A binder for this site has to suit greasy and charged chemistry at once. The target, a putative pterin-4-alpha-carbinolamine dehydratase from Capsulimonas corticalis, offers helices and loops where hydrophobic side chains sit beside acidic ones, so covering the former risks stripping water from the latter. Our binder is a 118-residue nanobody. All structures and binding outcomes here are computed, not measured.

Target sequence: MISDRENLGMMISTVSFDAIKEGDSRMRYPTLTEAEIEEHLQRVPMWTRDGNMLVRTFQFKDFIQALQFVNQAAETAESINHHPDIDIRYNKVTFRLTTHDSGGLTIHDFELAAASDDFADTILG

Starting nanobody: QVQLQESGGGLVQPGGSLRLSCIASGRIFSIFRFGWFRQVPGKERTFVSGISYRYEFTYYVNSVKGRFTISRDRAKNTVYLQMNSLKPEDTAVYYCAALLYNSRNYYWGQGTQVTVSS

Numbering runs sequentially along each chain, with no antibody scheme. Every swap is in the binder, and each design is built on and compared with the current lead, initially the starting nanobody.

## Design 1: L100I and S103D

Would L100I with S103D make a stronger or weaker binder?

Prediction: Weaker.

In the binder's CDR3 loop, L100 grazes target S79, while the backbone of S103 hydrogen-bonds to it. The variant has no reliable placement. Aspartate may be unwelcome near target E78, but the swaps cannot be judged separately.

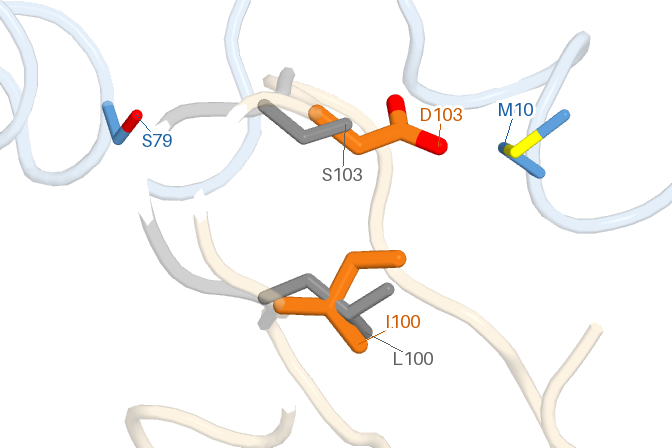
L100I and S103D are overlaid on the earlier pose near target M10 and S79, with old side chains gray, new ones orange and target residues blue. Throughout, dashed lines are the polar contacts of just the one model drawn; the text goes by what most predictions agree on, which may be fewer bonds.

## Design 2: R33G and Y55R

Does the R33G, Y55R variant bind more tightly than the current lead?

Prediction: No, binding is much weaker.

R33 in CDR1 hydrogen-bonds to target H108 and forms a salt bridge with E111. Y55 in CDR2 covers target A114, A115 and D118, hydrogen-bonding to the last. Glycine deletes one side chain and arginine replaces the other's flat ring, and no dependable pose remains.

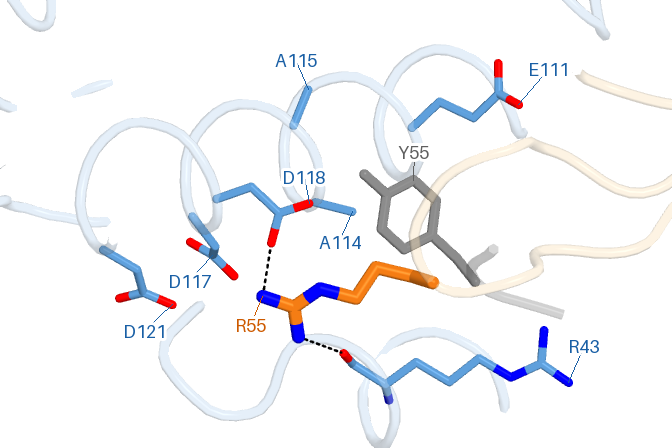
Y55R is shown with target E111, A114, A115 and D118.

## Design 3: F32I and Y101Q

What happens to affinity when F32I and Y101Q are introduced?

Prediction: Affinity falls.

F32 in CDR1 rests against target T76, I80 and E111, and Y101 in CDR3 brushes T76 and S79. With both rings gone, the binding position becomes uncertain, perhaps because this helical patch is less well covered.

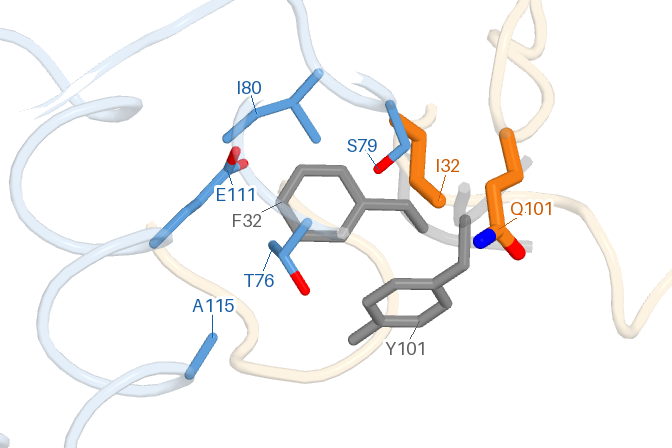
F32I and Y101Q appear beside target T76, S79, I80 and E111.

## Design 4: F32L

Does F32L alone gain or lose affinity?

Prediction: It loses a great deal.

Leucine is still hydrophobic, yet the model cannot settle on a complex. The surface around target I80 probably needs the breadth of an aromatic ring.

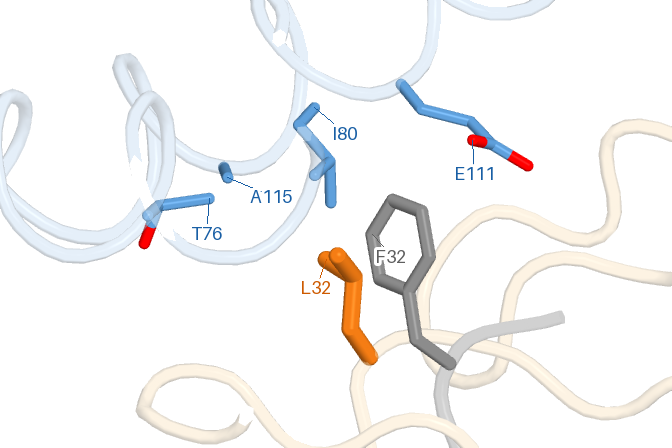
F32L is drawn with target T76, I80 and E111.

## Design 5: L99W and R104M

How do L99W and R104M affect the favorability of binding?

Prediction: It goes down sharply.

In CDR3, L99 touches target I80 and R104 pairs with target E78. Tryptophan adds bulk and methionine cannot form that salt bridge. Either could explain why no convincing pose emerges.

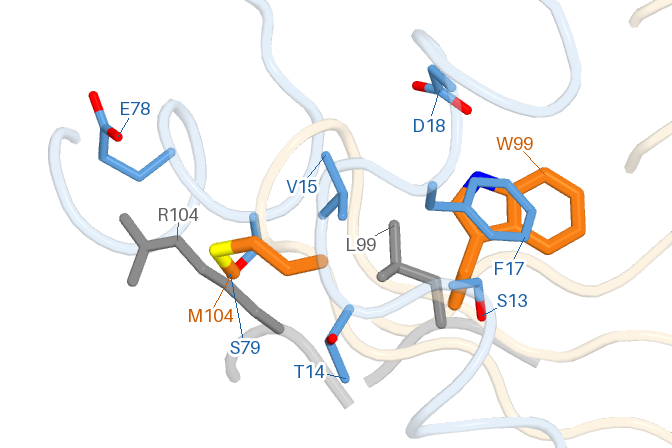
L99W and R104M are overlaid on the earlier pose near target F17, D18, E78 and S79.

## Design 6: F32Y

Would F32Y give a stronger or weaker binder?

Prediction: Neither; it is comparable.

Of phenylalanine's target partners, tyrosine keeps only I80. The binder shifts, gaining an R33 hydrogen bond to target Y29 and Y101 packing against S79. It loses L99's contact with I80 and its backbone hydrogen bonds to target R43 and S79. Keeping the ring seems enough to break even, so the lead stays.

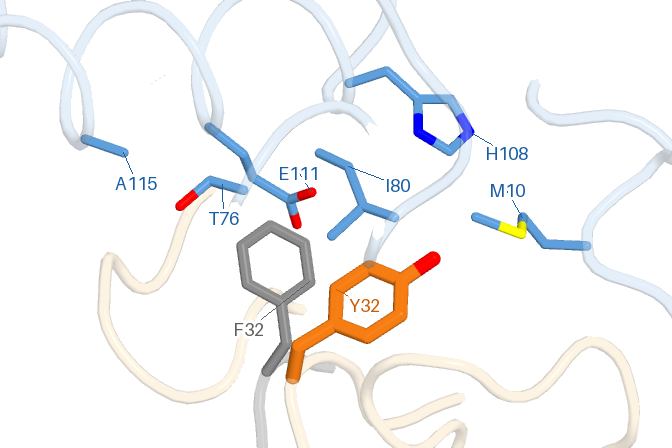
F32Y is shown among target T76, I80, H108 and E111.

## Design 7: N105K

Does the N105K variant bind more tightly?

Prediction: No, binding is essentially unchanged.

N105 in CDR3 has no lasting target partner. Lysine reaches target D18, but packs against it without a salt bridge. An extra contact need not bring a benefit, and the swap is dropped.

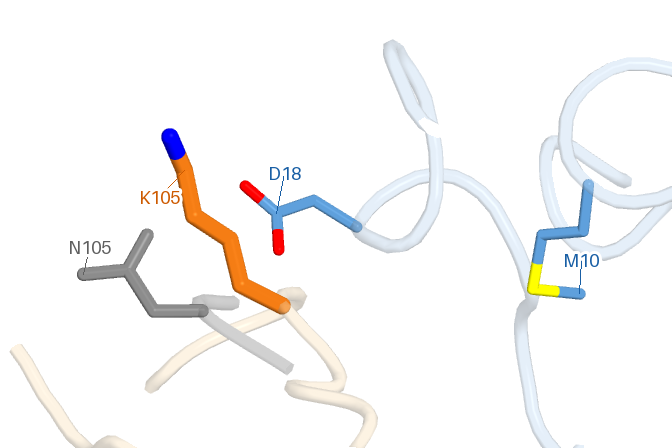
N105K appears with target M10 and D18.

## Design 8: F32L and F57P

What happens to affinity with F32L and F57P?

Prediction: Affinity falls steeply.

F57 in CDR2 nestles among target H40, R43, I107, F110, E111 and A114. Proline is unlikely to fill that space, and the pose is unresolved. However, F32L is already very damaging alone, so proline's share is unknown.

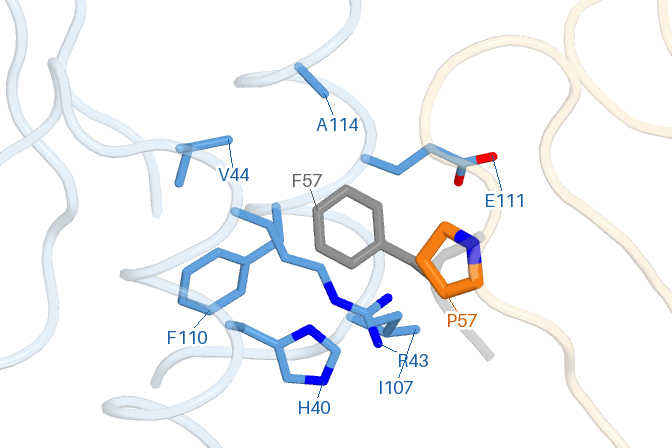
F57P is drawn with target H40, R43, I107, F110, E111 and A114.

## Design 9: F32P and F57Y

Does the F32P, F57Y variant gain or lose affinity?

Prediction: It loses heavily.

Proline removes the ring beside target I80 and constrains CDR1, while tyrosine brings a hydroxyl to F57's largely hydrophobic niche. No trustworthy complex results. Losing the ring at 32 could suffice, leaving tyrosine at 57 an open question.

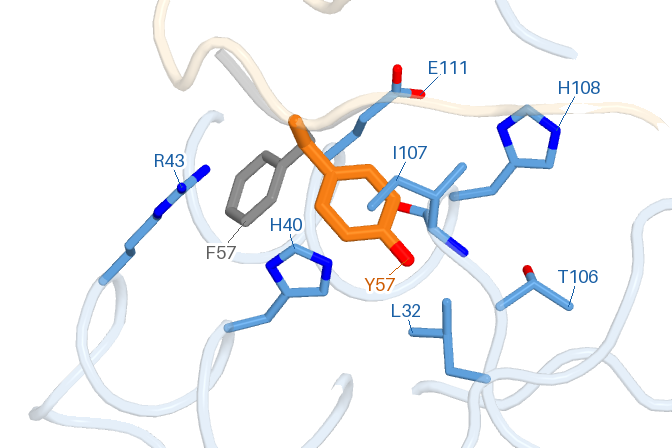
F57Y is overlaid on the earlier pose near target H40, R43, I107 and E111.

## Design 10: F32Y and Y55P

How do F32Y and Y55P affect the favorability of binding?

Prediction: It drops a long way.

The binder has no well-defined position. Since F32Y alone is tolerated, suspicion falls on Y55P. Proline cannot reproduce tyrosine's coverage of target A114 and A115 or its hydrogen bond to D118, and it may distort CDR2.

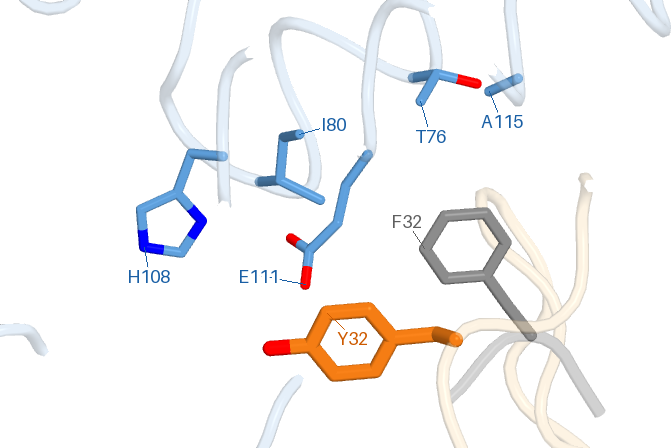
F32Y is shown with target T76, I80, H108 and E111.

## Design 11: S52Q

Would S52Q make the binder stronger or weaker?

Prediction: Weaker.

S52 in CDR2 sits against target E111. Glutamine is also polar, but longer, and it leaves the pose in doubt. Space here may be tight.

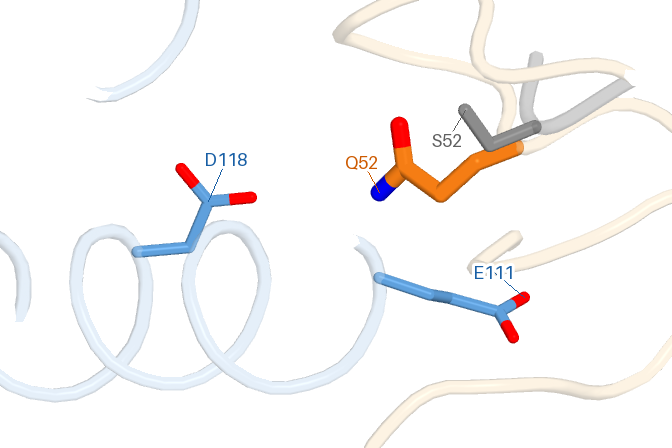
S52Q appears beside target E111 and D118.

## Design 12: R54K

Does the R54K variant bind more tightly than the current lead?

Prediction: Yes, it binds more tightly.

Lysine keeps arginine's salt bridge from CDR2 to target D118. The pose adjusts, and binder Y101 settles against target T76. The gain may come from that repositioning, since the charge pairing is the same. This becomes the current lead.

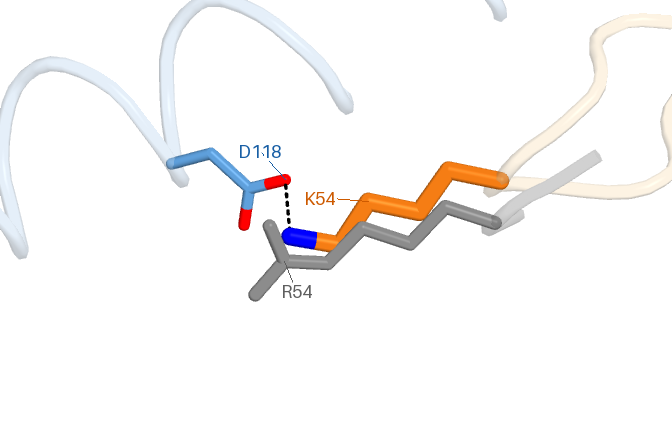
R54K is drawn with target D118.

## Design 13: F29S and L99R

What happens to affinity when F29S and L99R are added?

Prediction: Affinity falls.

Binder position 29 in CDR1 makes no persistent contact before or after. R99 trades leucine's packing against target I80 for a salt bridge with E22. The shifted binder gains contacts with target Y29, P30 and H40, but loses packing on T76 and a backbone hydrogen bond to S79. Serine might also unsettle CDR1 from within. Neither swap is kept.

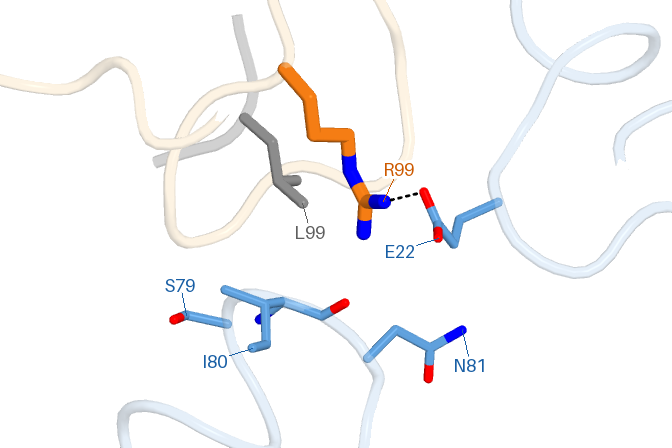
L99R is shown near target E22, S79, I80 and N81.

## Design 14: R33E and L99R

Does the R33E, L99R variant gain or lose affinity?

Prediction: It gains affinity.

E33 gives up arginine's salt bridge with target E111, but still hydrogen-bonds to H108 and now both packs against and hydrogen-bonds to target Y29. R99 hydrogen-bonds to that same tyrosine and to the backbone of I80.

As the binder shifts, F47 meets target P30, Y55 meets E111, and T58's backbone bonds to H40. Packing on target T76 and K54's salt bridge are lost. The new opposite charges may work together around target Y29, though neither is tested alone. Both join R54K in the current lead.

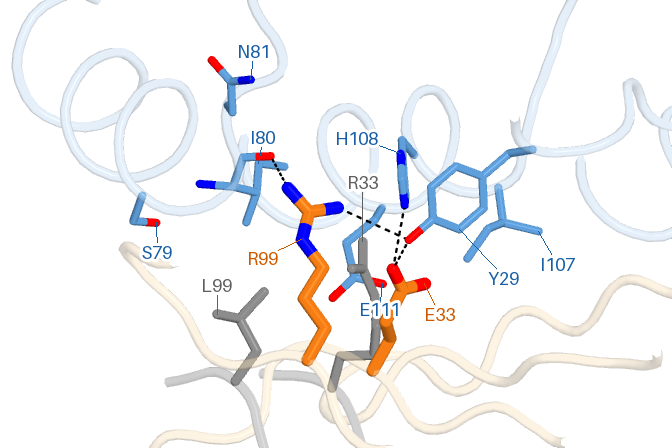
R33E and L99R appear with target Y29, I80, H108 and E111.

## Design 15: S52H

How does S52H affect the favorability of binding?

Prediction: It goes down.

Serine now hydrogen-bonds to target E111. Histidine preserves that bond and adds packing against I107 and E111, but the binder moves, breaking E33's bond to target H108 and R99's to the I80 backbone. As with glutamine, extra bulk seems to be the problem.

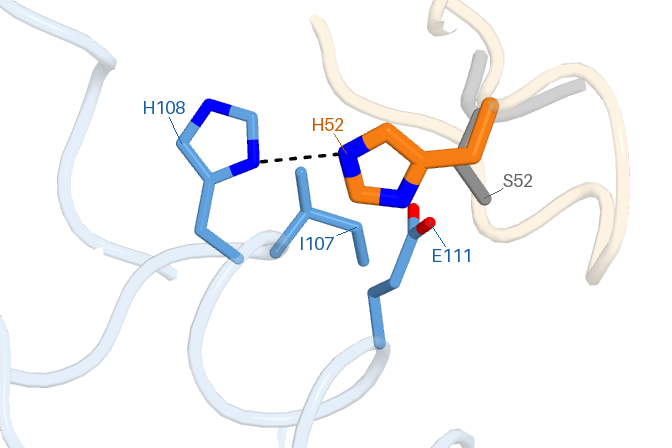
S52H is drawn with target I107, H108 and E111.

## Design 16: N105G

Would N105G give a stronger or weaker binder?

Prediction: Much stronger.

Asparagine only skims target K21, and glycine has no stable contact. Elsewhere, binder F47 gains packing against target Y29, V61 meets P30, and Y60's backbone hydrogen-bonds to E36, while Y106 loses its bond to Y29. Glycine's backbone freedom may let CDR3 relax and the framework seat better, something lysine could not offer, though the contacts do not establish this. The swap is kept.

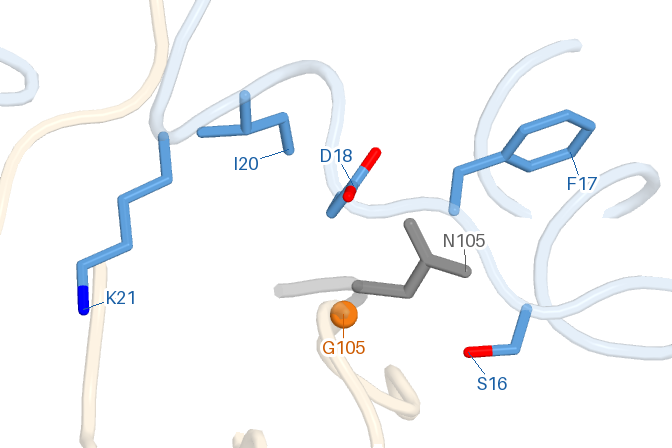
N105G is shown near target F17, D18, I20 and K21.

## What this target wants

The best design carries R33E, R54K, L99R and N105G. It has a confidently modelled interface and is predicted to bind far better than the start.

Final nanobody: QVQLQESGGGLVQPGGSLRLSCIASGRIFSIFEFGWFRQVPGKERTFVSGISYKYEFTYYVNSVKGRFTISRDRAKNTVYLQMNSLKPEDTAVYYCAARLYNSRGYYWGQGTQVTVSS

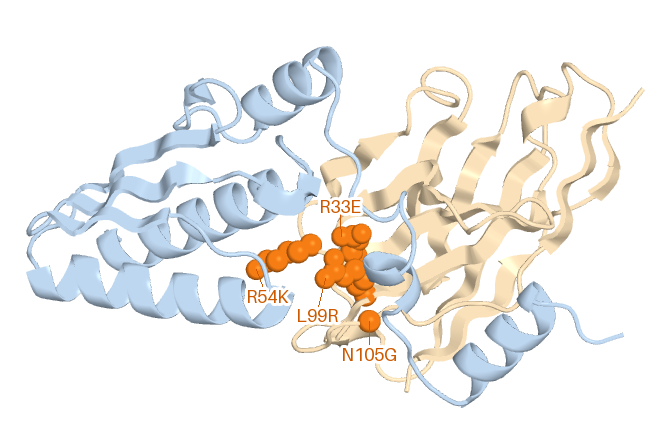
The final complex shows the target in pale blue and the binder in pale orange, with side chains changed from the start as orange spheres.

The predictions favor aromatic rings against the target's helices: phenylalanine or tyrosine at binder position 32 against I80, and Y55 across A114 and A115, bonding to D118. Binder F57 stays in its niche by target I107 and F110, although no swap tests it alone. Binder F37, F47, Y59 and V61 cover the target loop bearing M27, Y29 and P30, while Y101 and N102 hold target S79.

Among polar positions, the models favor a small serine at 52 facing target E111, and glutamate at 33, introduced with arginine at 99, to engage target Y29 and H108. They also prefer lysine at 54 and glycine at 105, though neither holds a steady target contact in the final complex.

The predictions argue against losing the ring at 32 or 55, enlarging 52, or choosing a swap just because it adds a contact or salt bridge. Here, a swap's predicted value often seems to depend on how the rest of the nanobody settles around it.